Researcher: The target is a beta/gamma crystallin 'Greek key' domain-containing protein from Clonostachys: MRSFAFLLLAAGAMAGTAPAFPIGVVYSENNYQGDTQIVSVDNCTKLDERLRGKVNSVLLSEGAFCLTYTDEGCAAENVVGEYQESVGSTEPLAVVAVSCHN

The starting design is an 88-residue minibinder: QELGEFFLEQPFVVEGENYIATVAARIKDGKLQLSVIIKNEDSGDAEFIVLEGEVSEEKIEEIREAVENNESDSPKDALERLREILNQ

A model of the two together, with the target as the first chain:
């Protein structure tokens, strides 16, 4: 009889949830350093506390583009940044959400 | 969970420099897509590309194994290996 032991940690694979598919990544420091948050394609991504108001660099896949927002719902009137290529330094402004597309 | 979609982060070292490969695979519109980031953790240099190919369980498993067992001599060779698997 072998162990039954695998059921604790990840207590629940989030059923039905697909893995992240990065199209952009935002960073809290210049030059793609510091805290990170992945932005999945065509998804309005609310930044966690480590990144809110602290986005200093943005890494994009070729051909992708990202918008940064001052509201968590990615409302078009609240866009404050537009990125069509990776940037190693940008002004963090009051960004709280990001969407990326290709 | 289903058809072998995955997300992996694999650190590796080439010539004393520390890299991380972040590879995700998904199926969209009947195509297999890979998101590939290869970043030098020391310098910040990075390559980030999306690749596309035909859906195949064998390709998905071969890609997962290639990432987990990365033996490439350079970040560019690692990327080209993944491209080769997709185009078989």
């Amino acid at each position: 009889m072998r162990s039954f032991a695998f059921l604790l940690l990840a207590a629940g694979a989030m059923a039905g949830t697909a893995p992240a598919f990065p199209i952009g990544v935002v960073y809290s420091e210049n030059n793609y350093q510091g805290d990170t948050q992945i932005v999945s394609v065509d998804n309005c991504t609310k930044l966690d506390e480590r990144l809110r108001g602290k986005v200093n660099s943005v890494l994009l896949s070729e051909g992708a583009f990202c918008l940064t927002y001052t509201d968590e719902g990615c409302a078009a009137e609240n866009v404050v940044g537009e990125y069509q290529e990776s940037v190693g330094s940008t002004e963090p402004l009051a960004v709280v959400a990001v969407s990326c597309h290709n | 969970q289903e058809l072998g979609e995955f997300f992996l982060e694999q650190p590796f070292v080439v010539e004393g420099e520390n890299y991380i490969a972040t590879v995700a695979a998904r199926i969209k519109d009947g195509k297999l897509q890979l998101s590939v980031i290869i970043k030098n953790e020391d310098s910040g240099d990075a390559e980030f590309i999306v690749l596309e190919g035909e859906v195949s369980e064998e390709k998905i498993e071969e890609i997962r194994e290639a990432v987990e067992n990365n033996e490439s001599d350079s970040p560019k060779d690692a990327l080209e290996r993944l491209r080769e698997i997709l185009n078989q």

How does it sit?

Modeller: All structures and outcomes here are computed, not measured. The binder lays its sheet against the target, with Ala24, Arg26, Gln33, Ser35 and Val50 surrounding target Phe21. Binder Ser35 also hydrogen-bonds to the backbone of target Pro22, while binder Phe7 and Phe48 cover neighbouring, largely nonpolar patches.

Researcher: Taking that as the parent, how would you rate Leu34 to Met, Glu41 to Thr, Gly44 to Asn and Ile49 to Tyr? The originals only graze the target, around its Phe21, Gln33 and Ser61.

Modeller: Strongly negative for predicted affinity. No reliable placement emerges, so contacts cannot explain the loss.

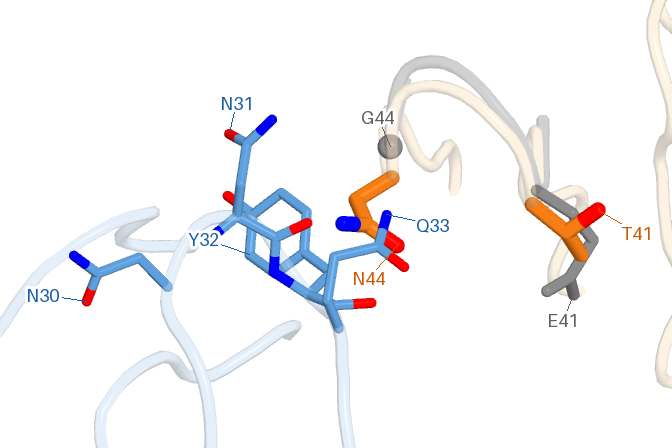
Gly44 to Asn and Glu41 to Thr are overlaid on the parent's pose, with old side chains gray, new ones orange and target Asn31, Tyr32 and Gln33 blue. The close-ups each come from a single predicted structure, whose polar contacts are dashed; the description keeps to bonds found in a majority of the models.

Researcher: Do Phe7 to Glu and Gln10 to Val impair binding? Phe7 rests on target Ala20, Pro22 and Ile38; Gln10 has no lasting contact.

Modeller: Yes, predicted binding is impaired. The binder shifts, Glu7 and Val10 merely brush target Leu9 and Phe6, and binder Lys39 loses its hydrogen bond to target Tyr32. This parent may need the aromatic ring's packing.

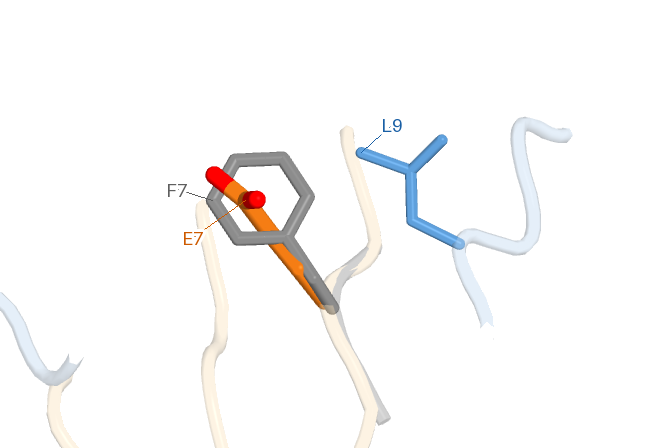
Phe7 to Glu is shown in the new pose, with target Leu9.

Researcher: Is the binder better or worse with Phe7 to Glu plus Val50 to Ile, where the valine meets target Phe21?

Modeller: Much worse in the prediction, with no dependable pose. Losing Phe7 is again a suspect, though neither variant isolates it.

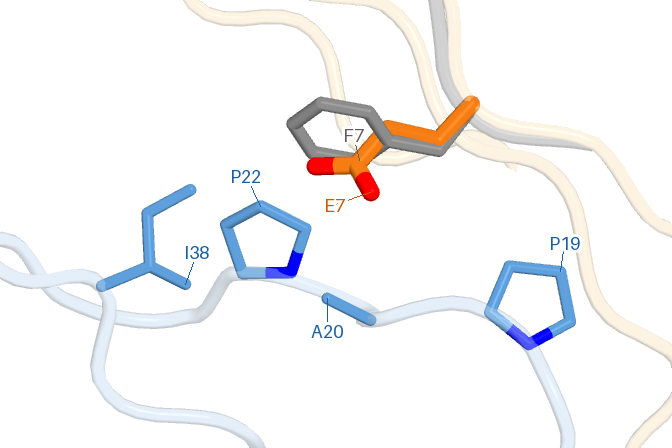
Phe7 to Glu is overlaid on the parent's pose beside target Ala20, Pro22 and Ile38.

Researcher: What is your verdict on Gly4 to Val, Glu5 to Leu, Phe48 to Ile and Val50 to Ile? Gly4 lacks steady contacts, Glu5 touches target Pro19, and Phe48 spans target Pro22 to Gly24 and Leu59 to Ser61.

Modeller: Favourable; predicted binding goes up, and this becomes the parent. In a shifted pose, Val4 covers target Pro19 to Phe21, Ile48 keeps a smaller footprint, and Ile50 bridges target Phe21 and Ser61. Binder Arg26 gains a hydrogen bond to target Asn102. The added nonpolar packing plausibly helps, but no swap can take sole credit.

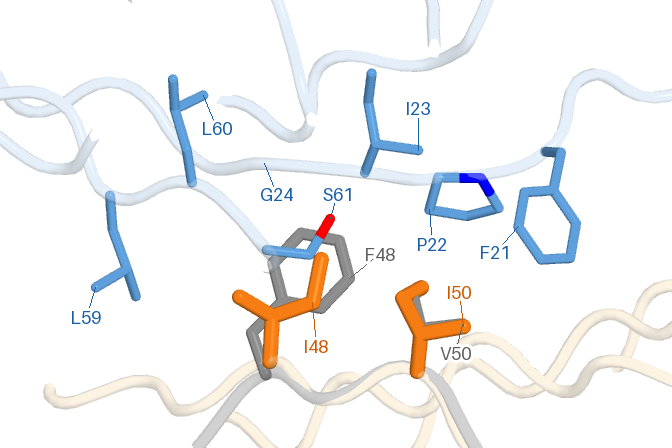
Phe48 to Ile and Val50 to Ile appear in the new pose with target Phe21, Ile23, Leu59 and Ser61.

Researcher: Does a variant with Leu3 to Val and Ala24 to Phe hold on more tightly? Leu3 is off the interface; Ala24 now meets target Pro22.

Modeller: Seemingly not; its modelled grip loosens sharply, leaving no convincing pose. A ring may not fit where the methyl sits.

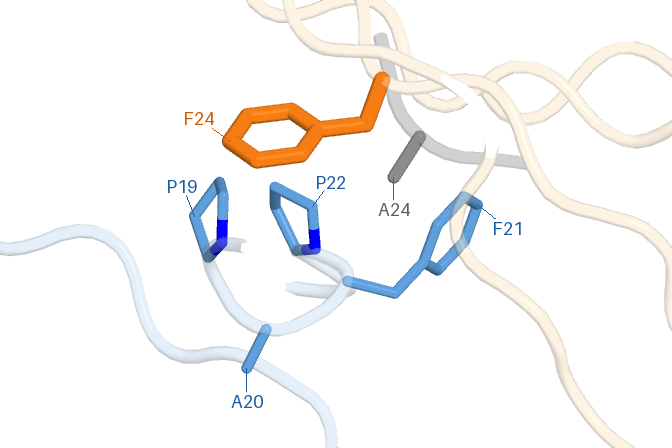
Ala24 to Phe is drawn with target Phe21 and Pro22.

Researcher: Rate Phe7 to Glu with Asn70 to Gly. In this parent, Phe7 lies on target Pro19 and Pro22, and loop residue Asn70 has no target partner.

Modeller: Positive for predicted affinity, and both swaps carry forward. Glu7 sits against target Pro19 and Ala20, hydrogen-bonding to the latter's backbone. Phe7 has already left target Ile38 in this parent, which may make the ring cheaper to replace than before.

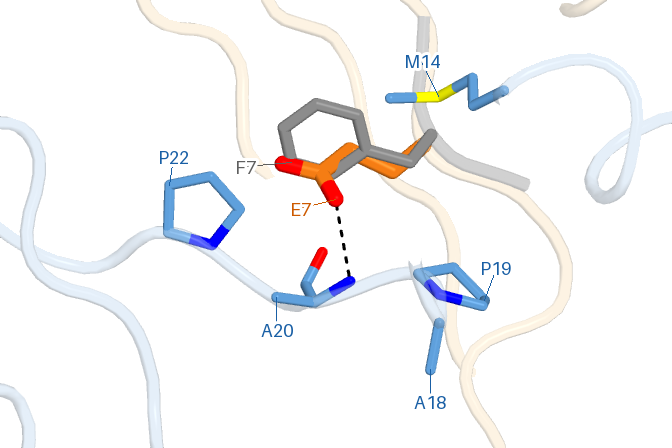
Phe7 to Glu is shown with target Pro19, Ala20 and Pro22.

Researcher: Do Val4 to Gly and Ala24 to Val impair binding? Val4 covers target Pro19 and Ala20, and Ala24 touches target Phe21.

Modeller: Yes, predicted binding suffers badly. Val24 reaches target Phe21 and Pro22, but Gly4 only skims target Pro19, and binder Glu7 loses its hold. Lost loop packing or central crowding could be responsible.

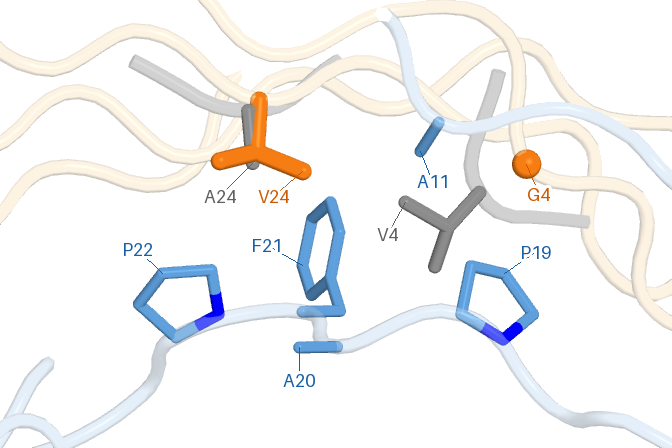
Val4 to Gly and Ala24 to Val appear with target Pro19 through Pro22.

Researcher: Better or worse with Lys39 to Ile, Ile48 to Pro, Ile49 to Pro and Val55 to Asp? Lys39 hydrogen-bonds to target Thr36, Ile48 contacts target Ile23, Leu59 and Ser61, and the others lack steady contacts.

Modeller: A worse binder, as computed. Ile39 gains packing, and Pro49 takes over the patch that Pro48 largely abandons. Prolines lack a backbone NH, so two together probably distort this strand.

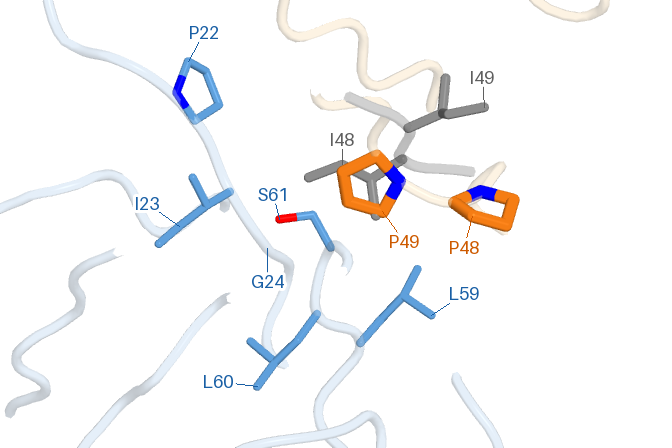
Ile48 to Pro and Ile49 to Pro are drawn with target Ile23, Leu59 and Ser61.

Researcher: Your verdict on Leu8 to Ile, Arg26 to Lys and Ile27 to Met? Only Arg26 engages the target, at its Phe21 and Asn102.

Modeller: Unfavourable; predicted binding goes down. Lys26 keeps both interactions, so the contacts offer no clear reason.

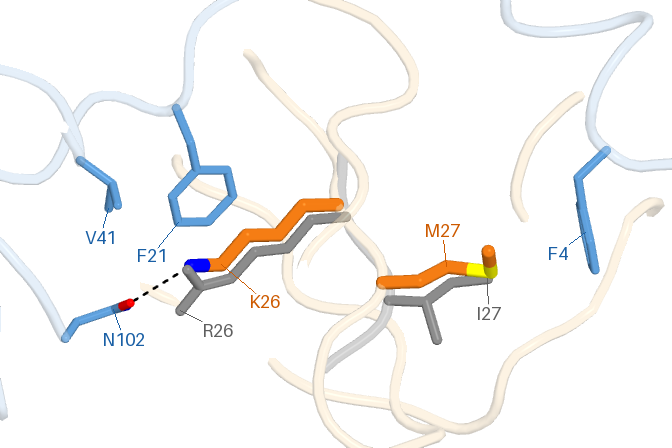
Arg26 to Lys and Ile27 to Met appear with target Phe21 and Asn102.

Researcher: Is the grip tighter with Glu7 to Gln, Arg26 to Val, Lys39 to His and Ile60 to Val? The first three hydrogen-bond to target Ala20, Asn102 and Thr36 respectively; Ile60 has no regular contact.

Modeller: Seemingly not; the modelled grip is far looser. The binder docks differently, with Val26 on target Gln33. Those hydrogen bonds may help set its orientation.

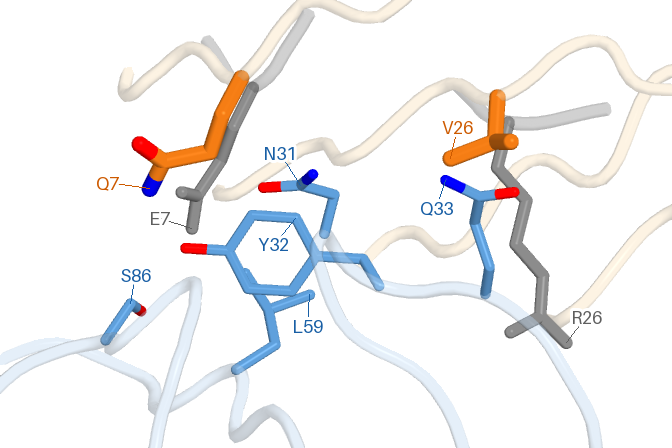
Glu7 to Gln and Arg26 to Val are shown in the new pose with target Tyr32, Gln33 and Leu59.

Researcher: Rate Ser35 to Thr, Glu57 to Asp and Arg64 to Trp. Ser35 lies against target Phe21 and Pro22; on the helix, Arg64 meets target Ala10 and Glu57 is unengaged.

Modeller: Strongly negative for predicted affinity. Thr35 preserves serine's contacts, while Trp64 finds target Phe6 and Leu7. Added bulk at either position might displace the binder, but the cause is unclear.

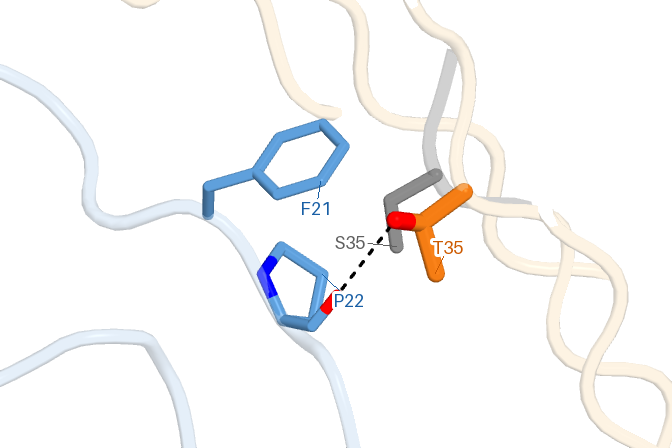
Ser35 to Thr is drawn with target Phe21 and Pro22.

Researcher: Do Val4 to Phe, Ile50 to Trp, Glu58 to Asp and Glu61 to Leu impair binding? Val4 touches target Pro19 and Ala20, Ile50 touches target Phe21 and Ser61, and neither glutamate makes steady contact.

Modeller: Yes, severely in the prediction, and no pose is trustworthy. The aromatics may overfill sites suited to smaller branched side chains.

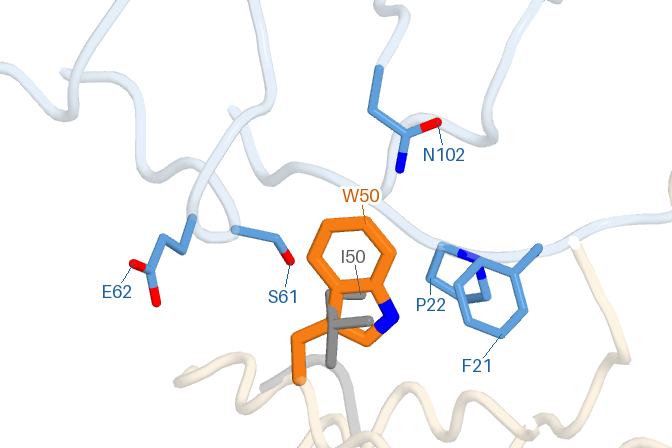
Ile50 to Trp appears with target Phe21 and Ser61.

Researcher: Better or worse with Val4 to Met, Leu5 to Lys and Arg64 to Asp? Leu5 has no stable contact, unlike Val4 on target Pro19 and Ala20, and Arg64 on target Ala10.

Modeller: Far worse, as modelled. Met4 moves to target Leu9 and Met14, Lys5 takes over target Pro19, and binder Glu7 and Asp64 disengage. Valine may help keep this edge aligned.

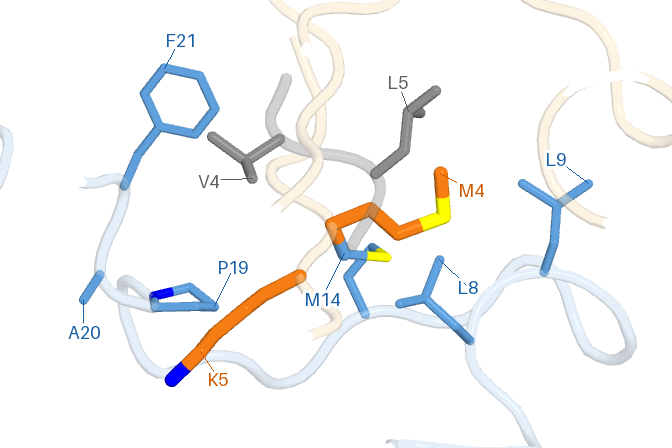
Val4 to Met and Leu5 to Lys are shown with target Leu9, Met14 and Pro19.

Researcher: What verdict for Ala24 to Ser and Ile48 to Leu? The alanine meets target Phe21; the isoleucine meets target Ile23, Leu59 and Ser61.

Modeller: Very unfavourable; predicted binding drops, with no credible placement. Serine adds polarity beside a nonpolar ring, and leucine gives up the beta branching that suits strands. Either could matter.

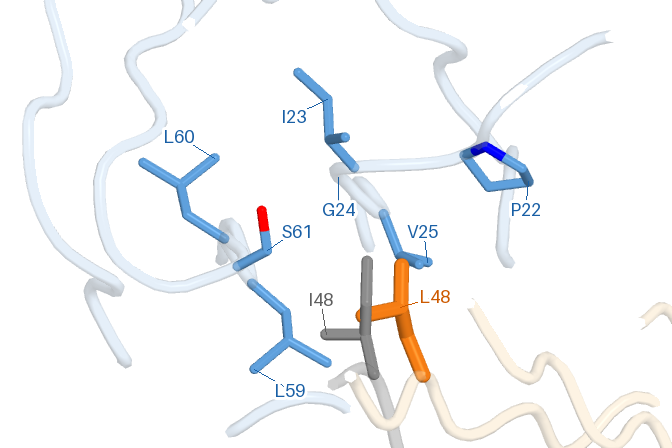
Ile48 to Leu is drawn with target Ile23, Leu59 and Ser61.

Researcher: Does the hold tighten with Ala24 to Trp, Arg26 to Leu and Arg64 to Phe? The first two flank target Phe21, and the third touches target Ala10.

Modeller: Seemingly not; the predicted hold is much weaker and the pose uncertain. Crowding at position 24 and losing arginine's hydrogen bond are plausible causes.

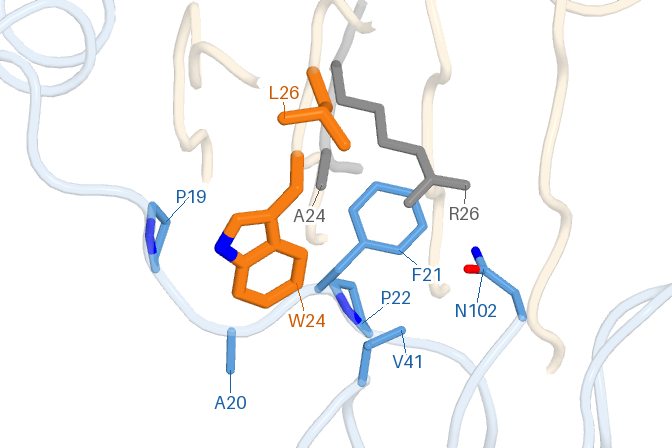
Ala24 to Trp and Arg26 to Leu appear with target Phe21 and Asn102.

Researcher: Rate Val13 to Thr, Ile37 to Leu and Lys39 to Leu. Val13 is off the interface, Ile37 contacts target Pro22, Val25 and Ile38, and Lys39 hydrogen-bonds to target Thr36.

Modeller: Positive for predicted affinity, making this the parent. Leu37 retains target Val25 and Ile38, while Leu39 only grazes target Thr36. Binder Gly44 gains a backbone hydrogen bond to target Tyr27, and binder Ile48 reaches target Pro22, so the benefit may come from reseating the sheet.

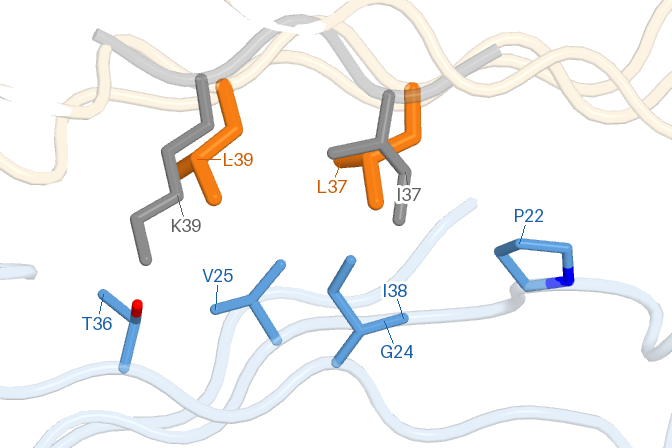
Ile37 to Leu and Lys39 to Leu are shown with target Val25, Thr36 and Ile38.

Researcher: Which design is best overall?

Modeller: That variant, which has a confidently modelled interface and is predicted to bind far better than the start. It carries Val4, Leu5, Glu7, Thr13, Leu37, Leu39, Ile48, Ile50 and Gly70.

Its sequence is: QELVLFELEQPFTVEGENYIATVAARIKDGKLQLSVLILNEDSGDAEIIILEGEVSEEKIEEIREAVENGESDSPKDALERLREILNQ

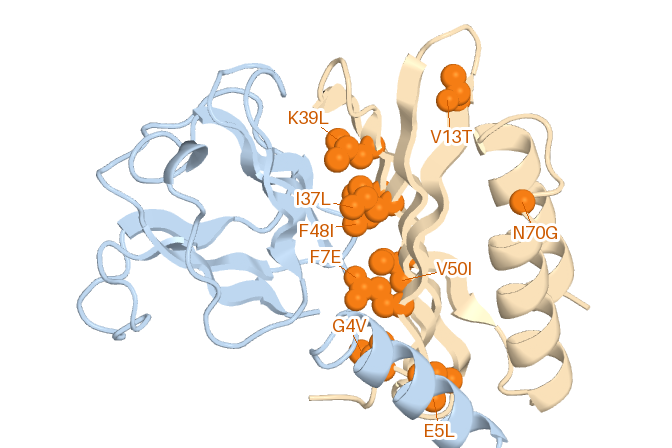
The final complex has the target in pale blue and the binder in pale orange, with side chains that differ from the start as orange spheres.

Researcher: What does this target want from a binder?

Modeller: The predictions favour a close fit around target Pro19 to Pro22. On the binder, that means small Ala24 against target Phe21, Ser35 bonding to the target backbone, and Arg26 reaching target Asn102. Medium-sized nonpolar side chains supply the surrounding packing: Val4, Leu37, Ile48 and Ile50. Glu7 adds a hydrogen bond, but is favoured only after the swaps at 4, 5, 48 and 50.

Because swaps come in groups, individual preferences remain inferences. Still, the predictions argue against enlarging Ala24, replacing Val4 or Arg26, putting large aromatics at 4 or 50, and placing prolines in the strand at 48 and 49.